A two-helix minibinder on a DUF5082 domain, mutant by mutant

The target is a DUF5082 domain-containing protein from Bacillota, and the binder is a 78-residue minibinder made of two helices joined by a short loop. Structures and outcomes here are both computed: the rankings come from predicted interfaces, not from measured affinities.

Target sequence: MGRAEIQAEINEINQSISSLTTEIDKFVEIKKSLTSFPTTISYVLVSDENIKSGYNLAGKKYSEQTTSEQELLKNLKRDFNTKIDNVSEKVSKKIQELEEEKSDLAIRKFLLGIDLLATKE
Starting binder sequence: MAIEELRRIIRRLEREYRKAMRKARKLKRQLKALDDDDELIIELHMFVASMWPKIRRIYRKQMARLLRMLKEAEEEEQ

The predicted pose of the binder on its target:
Amino acid sequence: MGRAEIQAEINEINQSISSLTTEIDKFVEIKKSLTSFPTTISYVLVSDENIKSGYNLAGKKYSEQTTSEQELLKNLKRDFNTKIDNVSEKVSKKIQELEEEKSDLAIRKFLLGIDLLATKE
Amino acid sequence: MAIEELRRIIRRLEREYRKAMRKARKLKRQLKALDDDDELIIELHMFVASMWPKIRRIYRKQMARLLRMLKEAEEEEQ
């Protein structure tokens, strides 16, 4: 392989590493967004307790209708958190795969750099 | 008093809902910056789309109940 061909492959690897870095950064930001959702929605998902508190504050008896509603909200909160954890794990695995791919390219580039130094033509 | 505490509960519910909405819109924009053909990206779009209607329905139901309680409490104090 001549010097021009070695340099062309190095240039392609640099472009691939740049693209992977950008993609990794985007997935990292997505993971941050996913991990913040449970905190943000926790008050909305337990809003039945807010209504119970409002009845107590108004000196009124809380309705018995809420037992099955409370179970449904509790199950929805659990299901939502499970889904967030599942997709967040998949995003983490994607990031790991991209980091490994980037590392493999960095090794390939290093070896081509040695080849370039050894090549006169 | 009870009226003021009901108002505090209502305002907090609205604030937390608006925060959840802003985060959902931010995540949707972040997903649009990535390749639509990726199965993980498609799954993430579907997750956001399925989550929003459920949260909005809960919010609307709870807010309607709290607002009725506030109105009744205000009428009793006239």

In the starting model, both binder helices lie against the target. On the first, Leu13 rests on the target's Tyr43 and Val44, and Leu27 on its Ile30 and Phe37. The binder's loop places Leu34 over target Lys26 and Phe27. On the second helix, Leu40, Leu44 and Phe47 run along a target helix that mixes greasy residues (Phe80, Ile84, Val87, Val91) with lysines (Lys83, Lys90, Lys94). Further along, binder Ile58 meets target Leu73 and Leu76, and Arg65 forms a salt bridge with target Glu69. Each mutant below is compared with the running best at that point.

The first mutant carries three edits on the second helix: Ile41 to Val, Phe47 to Leu and Ile58 to Gln. It is predicted to bind better than the start and becomes the running best. Val41 still touches target Phe27. Phe47 had reached target Leu34, Phe80, Lys83 and Ile84; Leu47 keeps the last two and adds Val87. Gln58 keeps Leu73 but loses Leu76. The whole pose shifts, so one possible reading is that the smaller Leu47 lets the helix settle differently, though the three edits can't be separated.

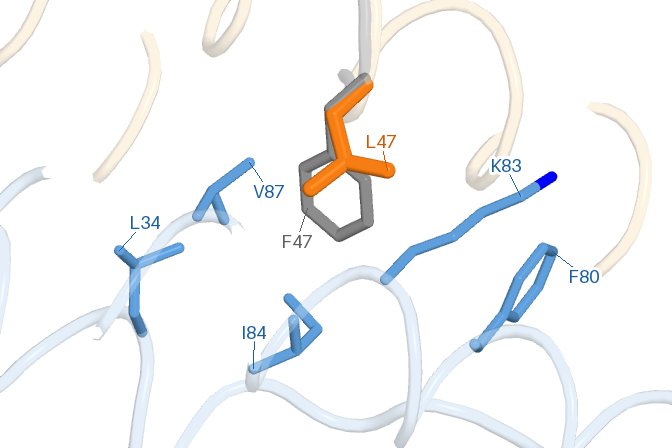
Phe47 to Leu, with the old side chain in gray, the new one in orange and target residues Leu34, Phe80, Lys83, Ile84 and Val87 in blue. Dashes in these pictures mark polar contacts in a single prediction; the text goes by what most predictions agree on, which may be fewer bonds.

Next come Leu34 to Asn in the loop and Glu43 to Gln on the second helix. The calculation disfavors this mutant, and the running best stays. Leu34 had covered target Lys26, Phe27 and Ile30, while Asn34 touches only Lys26. Glu43 had a salt bridge with target Lys90; Gln43 keeps a hydrogen bond to it. A likely reason is that a polar side chain covers the greasy Phe27 and Ile30 less well, with the lost charge pair as a second suspect.

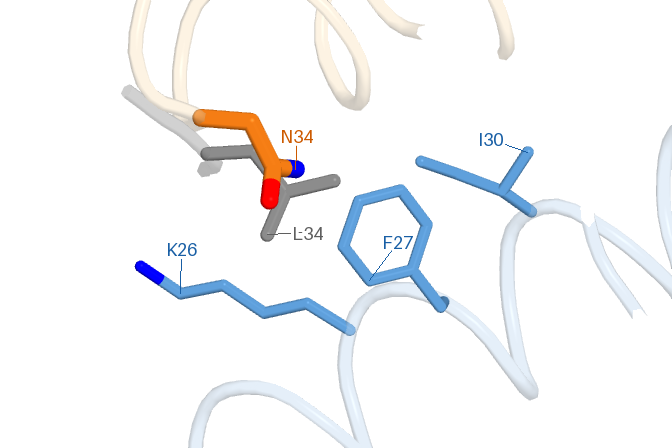
Leu34 to Asn, beside target Lys26, Phe27 and Ile30.

Another mutant combines Leu27 to Arg, Leu40 to Lys and Ile55 to Val. It is predicted to bind far worse, so it is dropped. The model gives no trustworthy placement for the new side chains, and only the old contacts can be discussed. Leu27 sat on target Ile30 and Phe37, Leu40 on Lys90, Val91 and Lys94, and Ile55 on Thr39, Ile41 and Phe80. Placing Lys40 beside two target lysines probably invites charge repulsion, but the edits are not isolated.

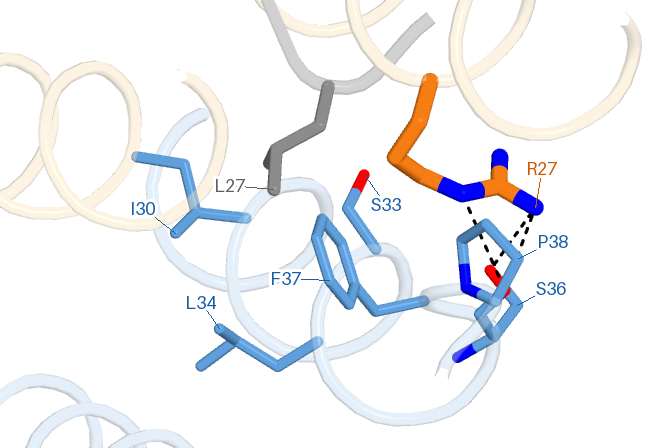
Leu27 to Arg, near target Ile30, Ser33, Leu34, Ser36, Phe37 and Pro38.

Two first-helix edits follow: Glu5 to Ala and Ala33 to Gln. The calculation sees practically no change, and the running best is kept. Glu5 had hydrogen bonds to target Ser47 and to the backbone of Ser47 and Asp48, but its negative charge also sat near that of Asp48. Ala5 has no lasting contact. Gln33 keeps the hydrogen bond that the binder's own backbone makes to target Lys26. Perhaps losing the hydrogen bonds and losing the repulsion roughly cancel.

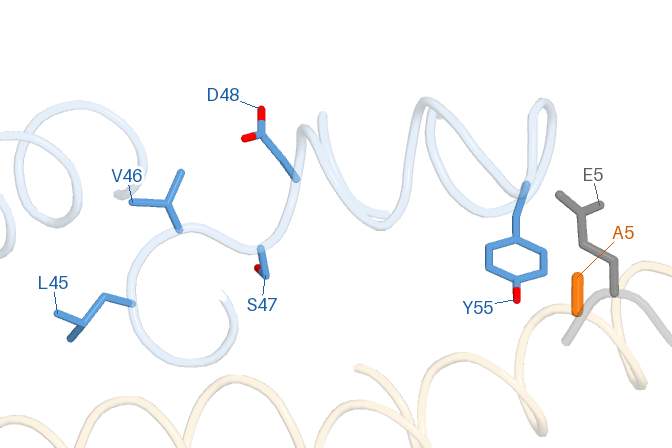
Glu5 to Ala, near target Leu45, Val46, Ser47, Asp48 and Tyr55.

The next mutant has Leu27 to Phe and Leu40 to Arg. Binding is predicted to weaken by a large margin, and the running best stands. Phe27 actually gains neighbors, touching target Ser33 and Leu34 as well as Ile30 and Phe37. Arg40 loses Val91, sits near the like charge of Lys94, and forms a salt bridge with target Glu97. Positive charge among the target's lysines is again the plausible problem, though Phe27 can't be cleared.

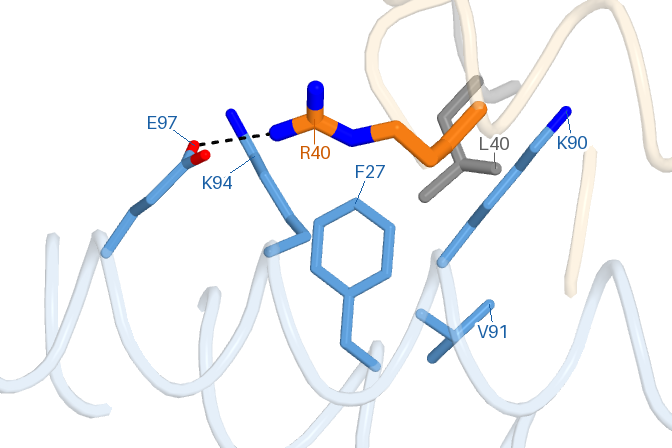
Leu40 to Arg, near target Phe27, Lys90, Val91, Lys94 and Glu97.

Then come Leu31 to Ile on the first helix and Leu67 to Arg on the second. This mutant is favored by the calculation and is the new running best. Ile31 has a looser hold on target Ile30 than Leu31 had, and residue 67 has no lasting target contact before or after. Elsewhere, binder Leu44 now meets target Ile30 and Tyr59 meets Ile41, while Leu13 loses Ile41 and Val41 loses Phe27. These contacts don't clearly explain the gain.

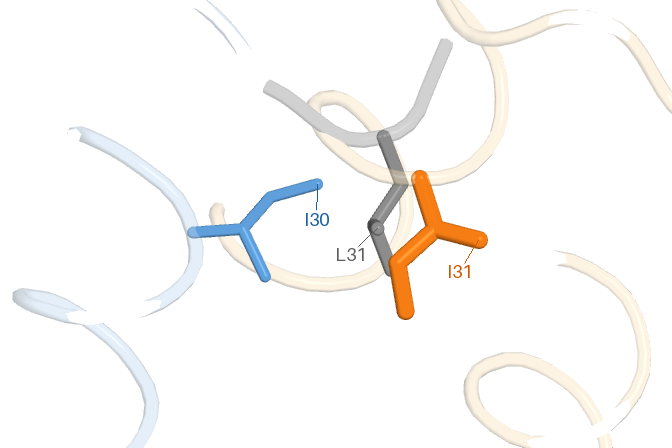
Leu31 to Ile, beside target Ile30.

A four-edit mutant follows: Leu34 to Asn, Ile55 to Ser, Gln58 to Phe and Arg65 to Lys. It is predicted to bind much worse and goes no further. Asn34 again keeps only target Lys26. Ser55 makes only faint contact with Thr40, Ile41 and Phe80, where Ile55 had sat firmly on Phe37, Ile41 and Phe80. Phe58 keeps Leu73 but loses Ile41 and Leu76, while Lys65 retains the salt bridge with Glu69. The likeliest reason is that small or polar side chains at 34 and 55 leave greasy target surface poorly covered.

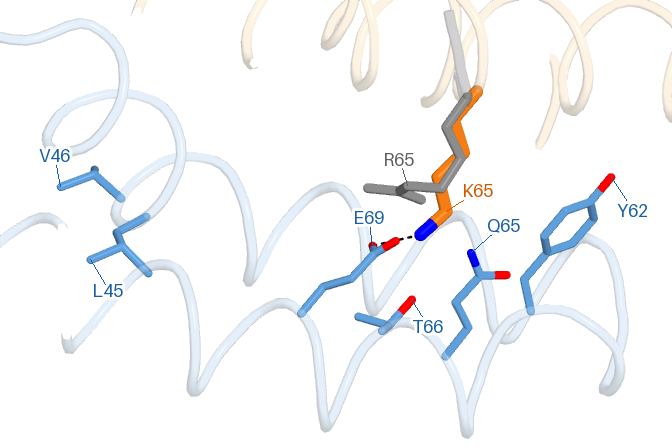
Arg65 to Lys, near target Leu45, Val46, Tyr62, Gln65, Thr66 and Glu69.

Three second-helix edits are next: Val41 to Ile, Gln58 to Pro and Glu76 to Ala. The calculation disfavors them, leaving the running best unchanged. Val41 had only a light touch on target Phe27, and Ile41 has none. Pro58 keeps Leu73 but gives up Ile41 and Leu76. Glu76 had barely met target Ala58, and Ala76 meets nothing. The contacts lost at position 58 may matter most, but that is a guess.

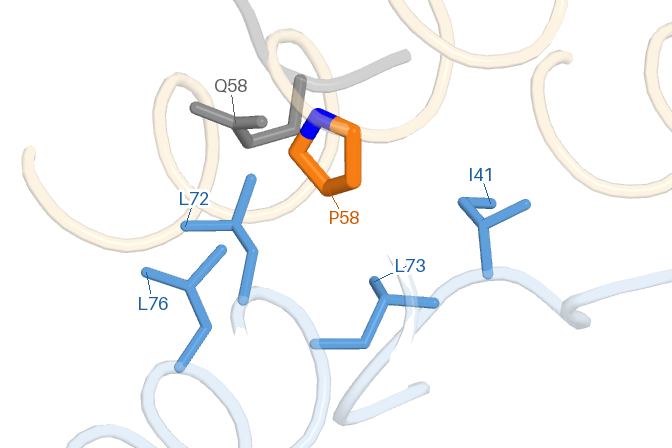
Gln58 to Pro, near target Ile41, Leu72, Leu73 and Leu76.

The following mutant has Gln30 to Met, Arg65 to Phe and Met69 to Phe. Binding is predicted to weaken, and the running best holds. Gln30 had touched target Ile30 and hydrogen-bonded to Ser33; Met30 touches Glu29 and Ile30 without that bond. Phe65 lies on Tyr62 and Gln65 but can't replace the salt bridge to Glu69. Phe69 keeps Tyr62 and trades Tyr55 for Ala58. A fair inference is that the added greasy surface doesn't repay the lost polar pairings.

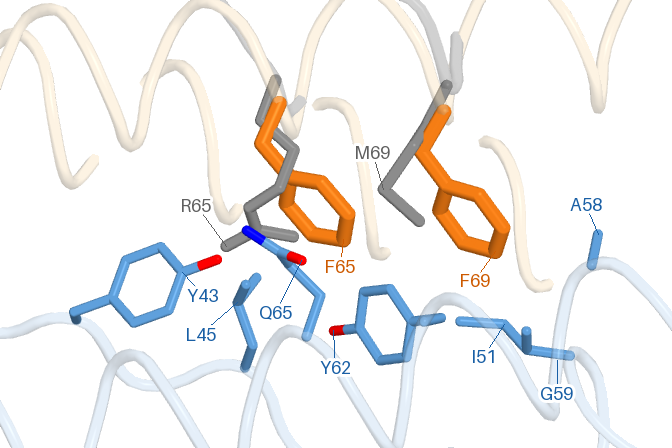
Arg65 to Phe and Met69 to Phe, near target Tyr43, Leu45, Ile51, Ala58, Gly59, Tyr62 and Gln65.

Now Glu16 to Leu, Leu27 to Val, Glu72 to Pro and Glu76 to Arg. This mutant is predicted to bind worse and is set aside. Leu16 only grazes target Val44. Val27 keeps Phe37 and adds Ser33, while residues 72 and 76 have no lasting contact once edited. Binder Met69 loses target Tyr55, but the contacts offer no convincing explanation.

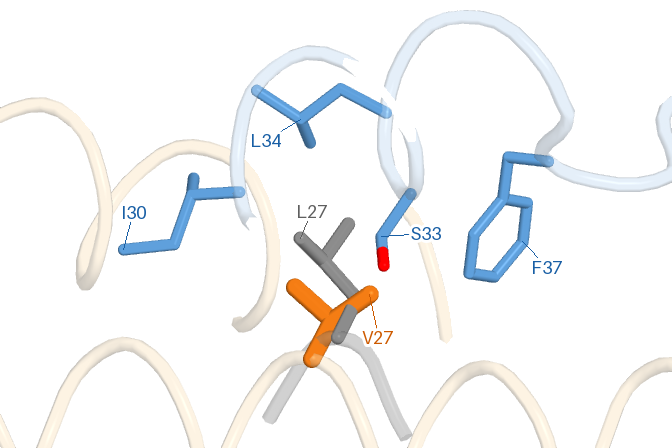
Leu27 to Val, near target Ile30, Ser33, Leu34 and Phe37.

Another set is Lys23 to Leu, Leu34 to Phe, Glu72 to Gly and Glu76 to Gln. The calculation disfavors it too, so the running best remains. Leu23 swaps target Pro38 for Ser33, Ser36 and Phe37. Phe34 keeps all of Leu34's neighbors: Lys26, Phe27 and Ile30. Gly72 and Gln76 touch nothing lasting. The pose shifts, and Tyr59 and Met69 lose their contacts with target Ile41 and Tyr62, but no edit stands out as the cause.

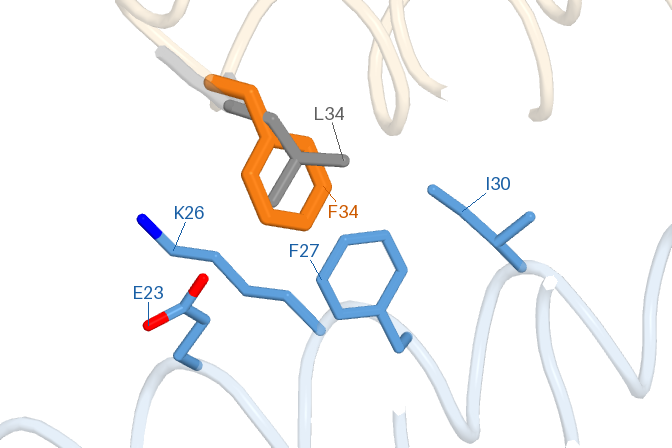
Leu34 to Phe, near target Glu23, Lys26, Phe27 and Ile30.

The next mutant edits both helices: Ala2 to Leu, Glu5 to Ser, Lys19 to Tyr and Ile55 to Met. It is predicted to strengthen binding and becomes the running best. Leu2 now rests on target Ile51 and Tyr55, where Ala2 had no lasting contact. Ser5 hydrogen-bonds to Asp48 and Asn50, Tyr19 covers Pro38, and Met55 adds Thr39 to Phe37, Ile41 and Phe80. Nearby, binder Arg8 gains a salt bridge with Asp48. The new contacts plausibly add up, with no way to rank the four edits.

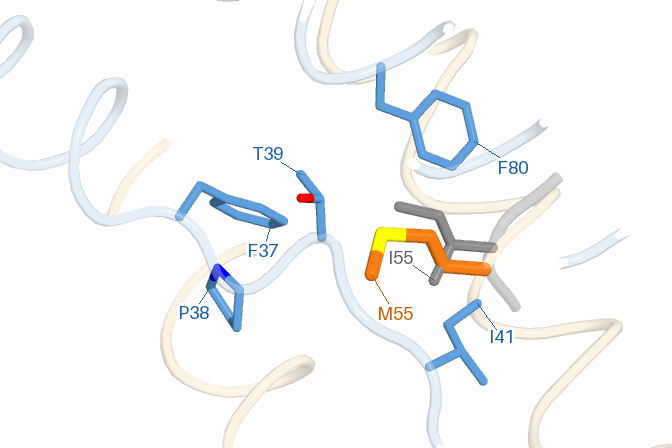
Ile55 to Met, near target Phe37, Pro38, Thr39, Ile41 and Phe80.

Asp38 to Leu in the loop is then paired with Met55 to Leu. Predicted binding gets worse, and the running best is retained. Asp38 had a salt bridge with target Lys94, and Leu38 has no lasting contact. Leu55 keeps Phe37, Ile41 and Phe80 but loses Thr39. The missing charge pair is a reasonable suspect, but the shorter reach at 55 could contribute.

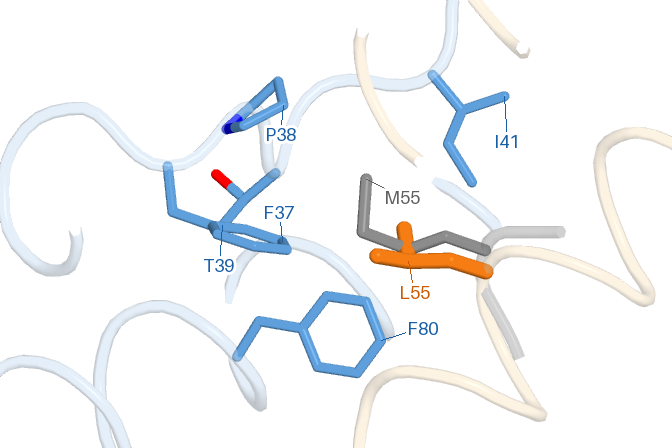
Met55 to Leu, near target Phe37, Pro38, Thr39, Ile41 and Phe80.

Leu40 to Ile and Gln62 to Trp come together on the second helix. The calculation disfavors the pair, which is not carried forward. Ile40 keeps all of Leu40's neighbors: target Phe27, Lys90, Val91 and Lys94. Gln62 had hydrogen bonds to the backbone of target Ser42 and Val44; Trp62 instead lies on Ile41, Tyr43 and Leu73. Those lost hydrogen bonds are the likelier cause.

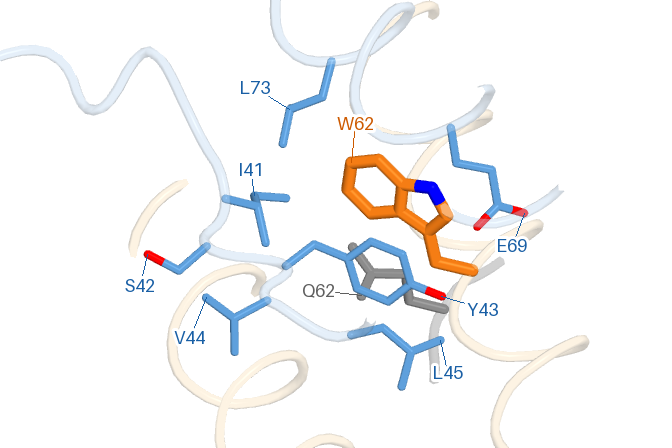
Gln62 to Trp, near target Ile41, Ser42, Tyr43, Val44, Leu45, Glu69 and Leu73.

Ile9 to Ala on the first helix joins His45 to Val on the second. The outcome is about level, and the running best is kept. Ala9 still touches target Val44 but no longer reaches Ile51, and residue 45 has no lasting contact either way. Binder Leu66 picks up Val44, which may offset some of the loss.

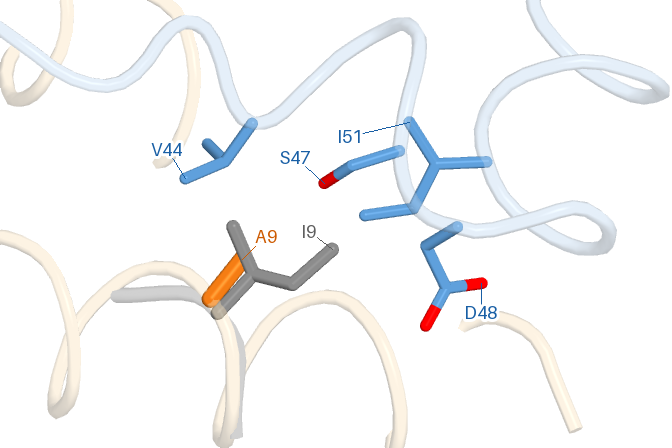
Ile9 to Ala, near target Val44, Ser47, Asp48 and Ile51.

Last come Arg12 to Trp, Leu13 to Val and Leu47 to Glu. This mutant is predicted to bind far worse, so the running best stands. Trp12 touches target Ser42 and Val44 but loses a hydrogen bond to Ser47, and Val13 loses Val44. Leu47 had covered Lys83, Ile84 and Val87, of which Glu47 keeps only Val87. A charged side chain probably suits the greasy Ile84 and Val87 poorly, though all three edits may share the blame.

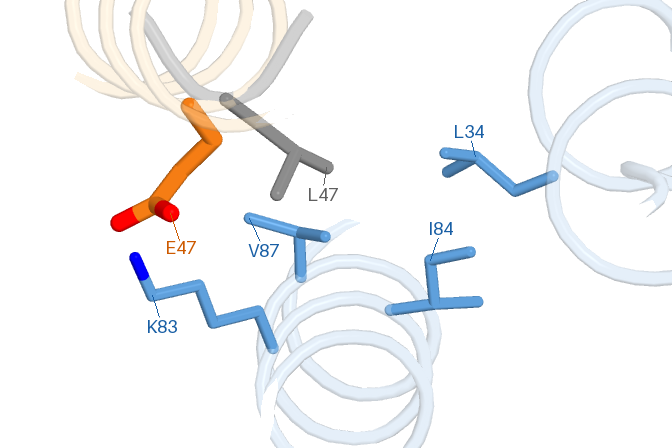
Leu47 to Glu, near target Leu34, Lys83, Ile84 and Val87.

The overall best is therefore the mutant that brought in Leu2, Ser5, Tyr19 and Met55, on top of Val41, Leu47, Gln58, Ile31 and Arg67 from earlier. It is predicted to bind far better than the start, with a confidently modelled interface.

Final binder sequence: MLIESLRRIIRRLEREYRYAMRKARKLKRQIKALDDDDELVIELHMLVASMWPKMRRQYRKQMARLRRMLKEAEEEEQ

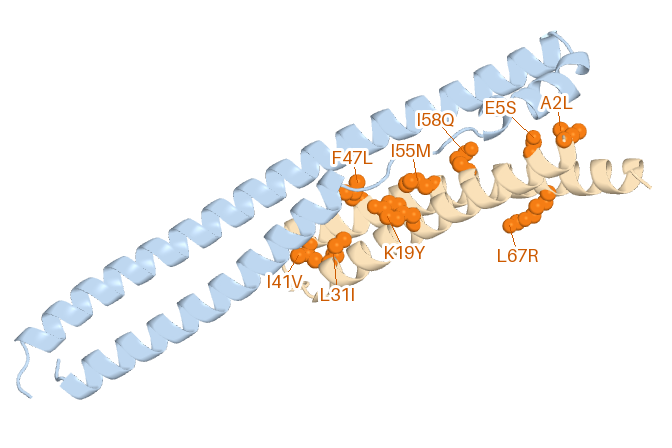
The whole final complex, with the target in pale blue, the binder in pale orange and the side chains that differ from the start as orange spheres.

What does this target want from a binder? The predictions favor a greasy stripe with charged and polar contacts around it. Leucine at binder positions 34, 40 and 47 covers target Phe27, Ile30, Ile84, Val87 and Val91, and position 55 favors a medium-to-long greasy side chain, with Met in the best design. Leu27 belongs to the same stripe, although its replacements were always tested alongside other edits. Around it, the predictions favor keeping Glu43 and Asp38 opposite target Lys90 and Lys94, Arg65 opposite Glu69, and Gln62 on the backbone of Ser42 and Val44. Near Asp48, Ser5 and Arg8 look better suited than another acid. Avoid Lys or Arg at position 40, Asn at 34, Ser at 55 and Glu at 47. Positions 5, 9, 33 and 45 look more tolerant, since edits there left the prediction about level. Every mutant changed at least two residues, so these are leanings to test one at a time, not settled rules.